Researcher: The target is HigB, the mRNA-degrading endonuclease of a Pseudomonas HigAB toxin-antitoxin module. The site lies mostly on its beta strands.

HigB sequence: MHLLGRDKLGPLKGRDKGLDKWIVSWVSEVIHASWNDSADLLAQFPKAQQIASGIFRFCVVTGNYMIEVRVAFPQRVALITTLITIEESNGH

Starting antibody Fv, numbered sequentially along each chain: VH: EVQLVESGGGLVQPGGSLRLSCAASGFTVRDYAMHWVRQAPGKGLEWVASIDIPIGYIYYADSVKGRFTISADTSKNTAYLQMNSLRAEDTAVYYCARGSATRPNRLEYWGQGTLVTVSS VL: DIQMTQSPSSLSASVGDRVTITCRASQSINNNLAWYQQKPGKAPKLLIYSASSLQSGVPSRFSGSRSGTDFTLTISSLQPEDFATYYCQQEWSEPVTFGQGTKVEIK

Folding the sequences together gives this model.
Amino acid sequence: MHLLGRDKLGPLKGRDKGLDKWIVSWVSEVIHASWNDSADLLAQFPKAQQIASGIFRFCVVTGNYMIEVRVAFPQRVALITTLITIEESNGH
Amino acid sequence: EVQLVESGGGLVQPGGSLRLSCAASGFTVRDYAMHWVRQAPGKGLEWVASIDIPIGYIYYADSVKGRFTISADTSKNTAYLQMNSLRAEDTAVYYCARGSATRPNRLEYWGQGTLVTVSS
Amino acid sequence: DIQMTQSPSSLSASVGDRVTITCRASQSINNNLAWYQQKPGKAPKLLIYSASSLQSGVPSRFSGSRSGTDFTLTISSLQPEDFATYYCQQEWSEPVTFGQGTKVEIK
């Protein structure tokens, strides 16, 4: 897939060695993937959540984050749109 | 402030053509999905077309496929709807709408609309 | 295509009444449902997104809820400015589809 919006991953970089390794691996897997539909994506990433047609959230293995991605399967595009913090509601 | 201003509506004969414009301000169309939604007199809302500029994706309603073309000029911050082979059933107010940053089909902002009348 | 079935088509109510409008999706859309208000001669205005989230500047008397594929817009105490036509719309996918609309009129 052509992966766009990698600058959105900036806040995760350099926080943890395991997280940095996970990001490198995840980016590589997405770039080398050739998904024809959501079934191909979910087969490769079974923990990913489909939020709407062409919108997916990927769990970051070593943190409280999700990466939200818009996927256009015909164009072979994956666009990172936002980084979601799972604990955003717990900050009382 | 986000604003959308439609123009180019008018009276046209069946089989004729019109080009609608949607001038955007307060944001860059490059970063959003842009939509055309129409409303026939006394009727409900009908989605017509979308251009999702960030991912390069274009969609049409079945009723307009092959007759209408949605496009955008990012240097002019403007979306367009080229309407060809117009029919009486295309008579409507045409609204331009902008998707949200993360949900392309959430129509957060709307223009005031431009009237298209297709009549003999 | 995802069909949105909205009811009622019209209703009459008095200021201060509780008003409920329903919308059903023909398939699962999770919470991908928006509500719009349209006054005569004006463009639609987004009220509620993601089934239950209020758009900025929308009064708290408006609320949305979901049960499966059934969605509800509620106005807890109708005000004079709330007399309008209301539309539901699924946010899930193209083609974008709307309910038929509900006209809320003065009794």

Modeller: Every structure and binding outcome here is a computational prediction, not a measurement.

Researcher: Summarise what VH G56F with VL W92L does to binding.

Modeller: Predicted binding is reduced. VH F56 adds packing on HigB V77 and a backbone hydrogen bond to Q75. VL L92 keeps its backbone bond to HigB S53 but packs only on A52, where tryptophan also covered Q50 and S53. Losing that broad ring may outweigh the gain.

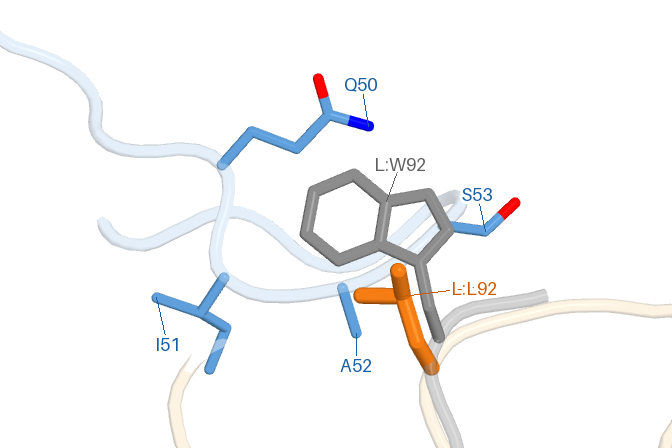
VL W92L beside HigB Q50, I51, A52 and S53, with the old side chain gray, the new orange and the target blue. In every panel, a dashed line is a polar contact in that particular model; the text goes by what most predictions agree on, which may be fewer bonds.

Researcher: Characterise VH I55F with VL W92L.

Modeller: Modelled binding is severely impaired, with no reliable placement on HigB. VH I55 packed on HigB A72 and L79, where a rigid ring may not fit, though the tryptophan is lost too.

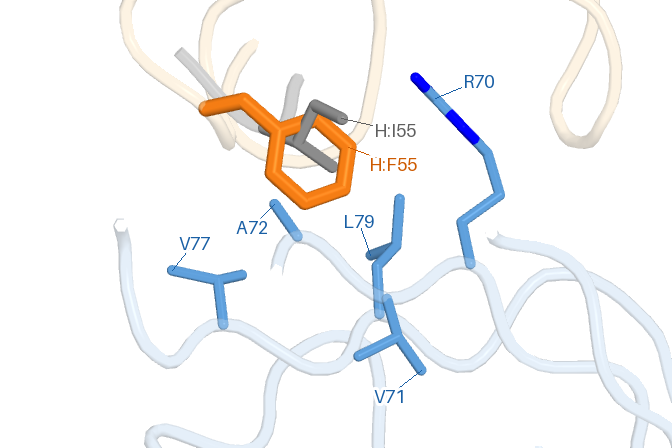
VH I55F near HigB A72, V77 and L79.

Researcher: Is VH Y57F with VL N30R/S93K an improvement?

Modeller: No, a large predicted regression, without a dependable pose. VH Y57 lay against HigB Q75, while both VL residues only grazed the target. The lost hydroxyl or the added positive charges could be responsible.

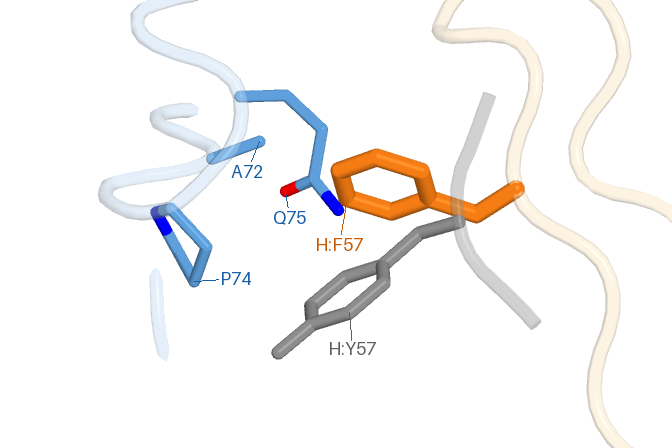
VH Y57F near HigB A72, P74 and Q75.

Researcher: Would VH D52E/I55Y with VL N32Q bind more strongly or weakly?

Modeller: Far more weakly, by prediction, and no clear complex emerges. Three contacts are altered together: VH D52's salt bridge with HigB R70, VH I55's packing, and VL N32's hydrogen bond to the HigB I51 backbone.

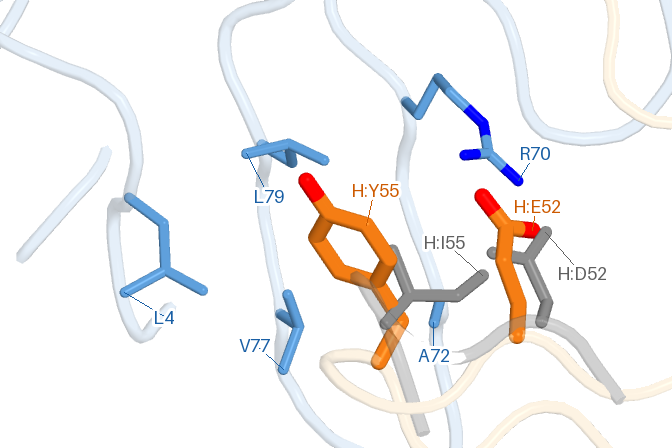
VH D52E/I55Y laid onto the earlier pose, near HigB R70, A72 and L79.

Researcher: Assess whether VH D52E/P54L with VL S53T gains or loses affinity.

Modeller: It is expected to gain, and becomes the working design. VH E52 keeps the bridge to HigB R70. Proline at VH 54 hardly reached the target, whereas leucine packs on HigB L4 and L79, a hydrophobic match that plausibly helps. VL 53 makes no steady contact either way, and VH P104 loses its packing on HigB R70.

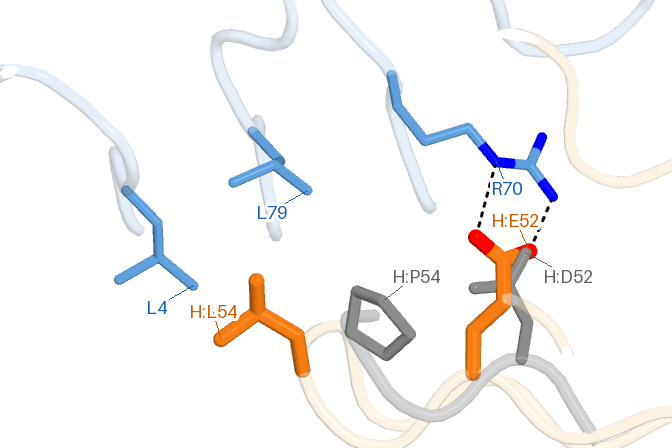
VH D52E/P54L beside HigB L4, R70 and L79.

Researcher: What follows from VH I53L/Y57T/A101P/T102S?

Modeller: Enhanced predicted binding, so this is now the working design. VH P104 regains HigB R70, while VH I55 loses packing on R70 and A72. VH S102 gives up threonine's packing on HigB T82 for light touches, VH P101 and T57 merely brush the target, and VH L53 stays clear. Proline might stiffen CDR-H3, but the contacts don't explain the gain.

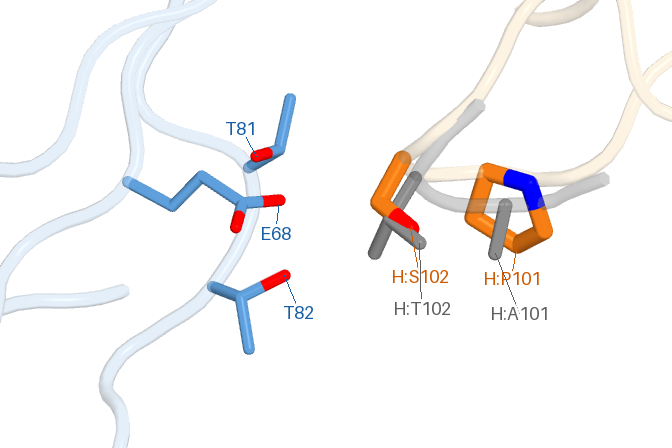
VH A101P/T102S near HigB E68, T81 and T82.

Researcher: How would you characterise VH R103Y/P104F?

Modeller: Badly impaired in the prediction, with no trustworthy pose. VH R103 formed a salt bridge with HigB E68, despite the like-charged R57 nearby, and VH P104 rested on HigB R70. Two aromatics remove that charge and probably reshape the loop.

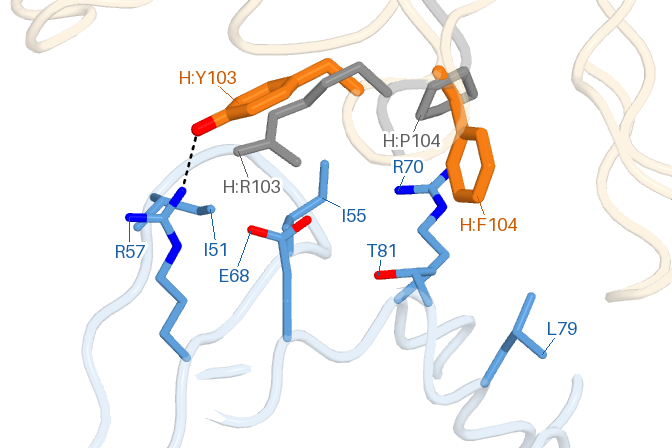
VH R103Y/P104F near HigB R57, E68 and R70.

Researcher: Does VH I55M/T57V with VL N32K/S93P improve binding?

Modeller: No, it is predicted to be much worse and finds no settled placement. VH I55 packed on HigB V77 and L79, and VL N32 bonded to the HigB I51 backbone. Longer, flexible replacements may suit neither spot. The other two positions had only marginal contacts.

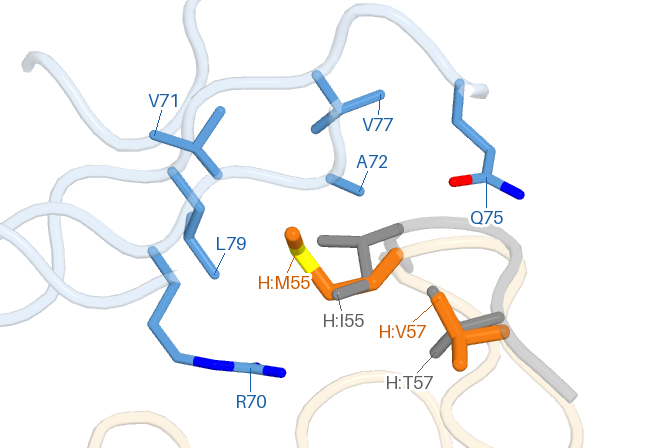
VH I55M/T57V near HigB A72, Q75, V77 and L79.

Researcher: Is VH E52V with VL N31F/S93D stronger or weaker?

Modeller: Much weaker as modelled, with the pose unresolved. Valine cannot replace VH E52's salt bridge with HigB R70. That seems the likeliest cause, since VL N31 had no steady contact and VL S93 very little.

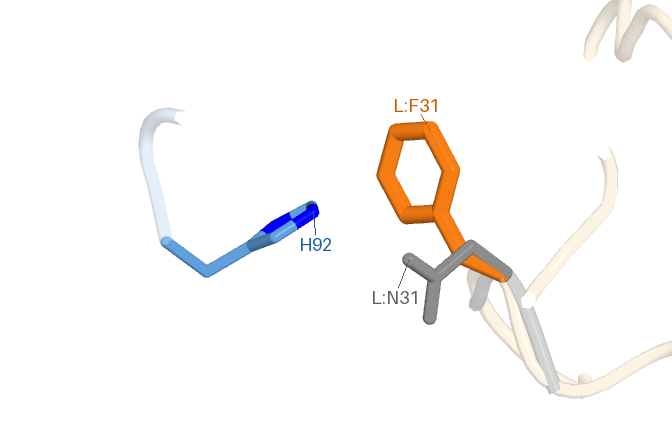
VL N31F laid onto the earlier pose, near HigB H92.

Researcher: Is VH E108I with VL E91Q likely to gain or lose affinity?

Modeller: A gain is predicted, making it the working design. Neither glutamate held a steady contact. VH I108 still has none, and VL Q91 just grazes HigB A52. Removing two negative charges may help indirectly, but the contacts offer no explanation.

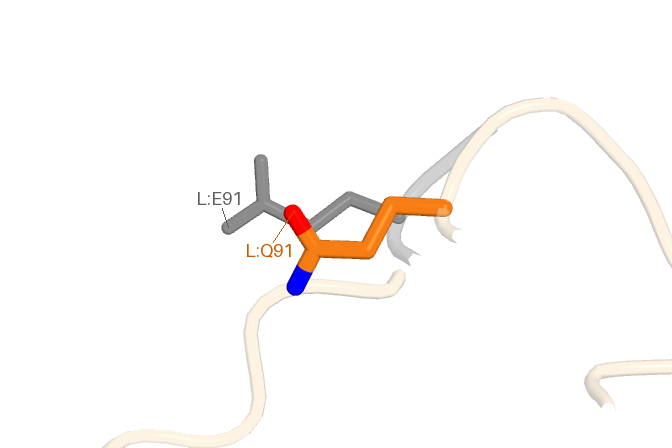
VL E91Q, with no target residue close enough to be drawn.

Researcher: Summarise the effect of VH L54N/R103S.

Modeller: Computed binding is sharply reduced. Polar VH N54 only skims HigB L79, where leucine packed. Short VH S103 loses both the bridge to HigB E68 and arginine's packing on HigB I55.

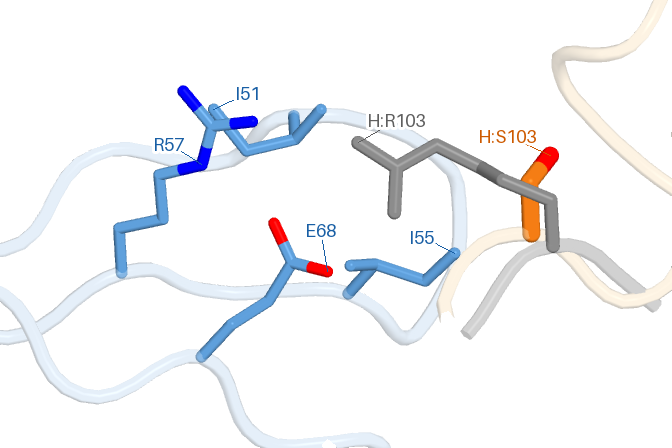
VH R103S near HigB I55, R57 and E68.

Researcher: And the outcome of VH R103M with VL S93N?

Modeller: Greatly impaired predicted binding. Methionine still packs on HigB I55 and avoids the like charge of R57, but cannot pair with E68. VL 93 brushes HigB S53 before and after, which points to the lost salt bridge.

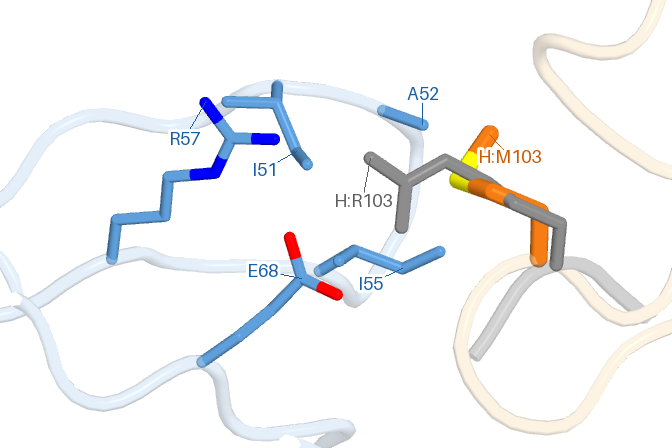
VH R103M near HigB I55, R57 and E68.

Researcher: Is VH E52D/I55R/P101L/S102A an improvement?

Modeller: No, a steep predicted regression, with no convincing pose. Arginine at VH 55 brings charge to hydrophobic HigB V77 and L79, close to positive R70. VH P101, whose backbone now bonds to HigB R70, is also replaced. Aspartate bridged R70 in the starting design, so it is a weaker suspect, and VH S102 touched only lightly.

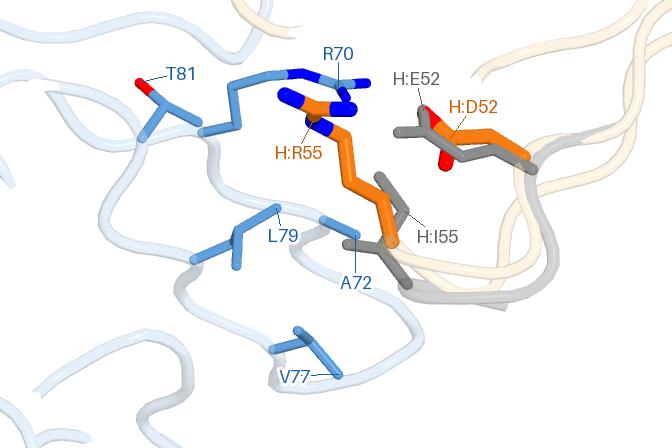
VH E52D/I55R laid onto the earlier pose, near HigB R70, V77 and L79.

Researcher: Would you call VL N32A/S93Y stronger or weaker?

Modeller: Far weaker in the model. VL A32 packs on HigB A52 but loses the hydrogen bond to I51, and VL Y93 hardly engages. At HigB S53, VL Q91 gains a backbone bond and VL E94 gains packing, while VL W92 loses packing. The rearrangement apparently cannot make up for those losses.

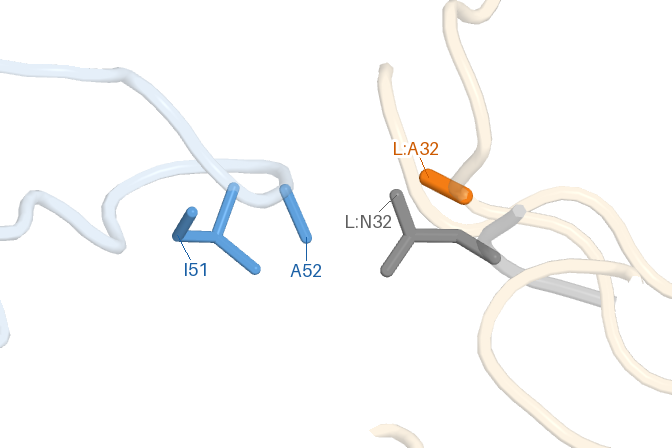
VL N32A beside HigB I51 and A52.

Researcher: Assess VH R103L/P104V with VL S93E.

Modeller: A heavy loss of affinity is expected, and the placement is uncertain. Leucine cannot bridge to HigB E68, and valine replaces the proline that lay on HigB R70. VL S93 had little contact to lose.

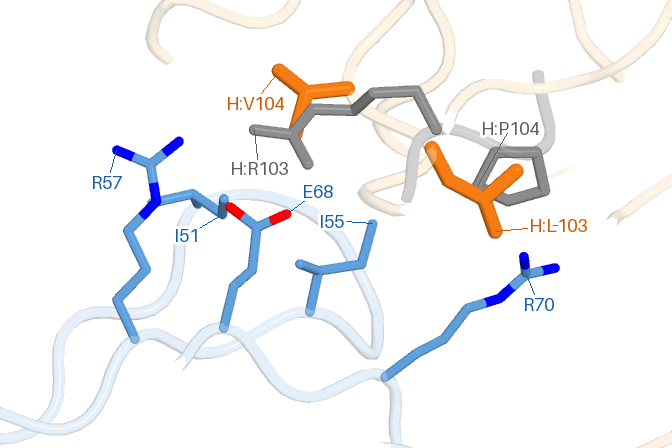
VH R103L/P104V near HigB I55, E68 and R70.

Researcher: Which design is best overall?

Modeller: The one carrying VH D52E/I53L/P54L/Y57T/A101P/T102S/E108I and VL S53T/E91Q. It is predicted to bind far better than the start, with a confidently modelled interface.

Its sequence: VH: EVQLVESGGGLVQPGGSLRLSCAASGFTVRDYAMHWVRQAPGKGLEWVASIELLIGTIYYADSVKGRFTISADTSKNTAYLQMNSLRAEDTAVYYCARGSPSRPNRLIYWGQGTLVTVSS VL: DIQMTQSPSSLSASVGDRVTITCRASQSINNNLAWYQQKPGKAPKLLIYSASTLQSGVPSRFSGSRSGTDFTLTISSLQPEDFATYYCQQQWSEPVTFGQGTKVEIK

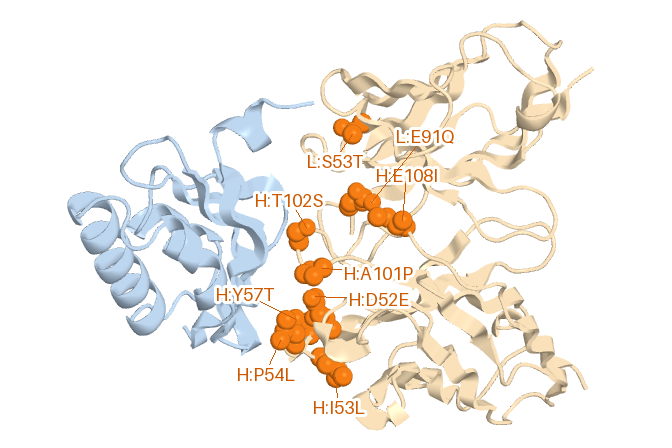
The final complex, with HigB pale blue, the Fv pale orange and side chains that differ from the start as orange spheres.

Researcher: What does HigB want from a binder?

Modeller: The predictions favor two salt bridges: an acid at VH 52 for HigB R70, and arginine at VH 103 for HigB E68. They favor aliphatic VH L54 and I55 on the hydrophobic patch around HigB V77 and L79. Prolines at VH 101 and 104 meet HigB R70, and VH G56 bonds through its backbone to HigB Q75. In VL, they favor N32's amide for the HigB I51 backbone and W92's broad ring across HigB Q50 to S53.

They argue against neutralising either bridge, putting aromatic, longer or charged side chains at VH 55, replacing VL N32, or shrinking VL W92. Every design that changes VL S93 also fares poorly. Edits always come in groups here, so each single-position preference remains an inference.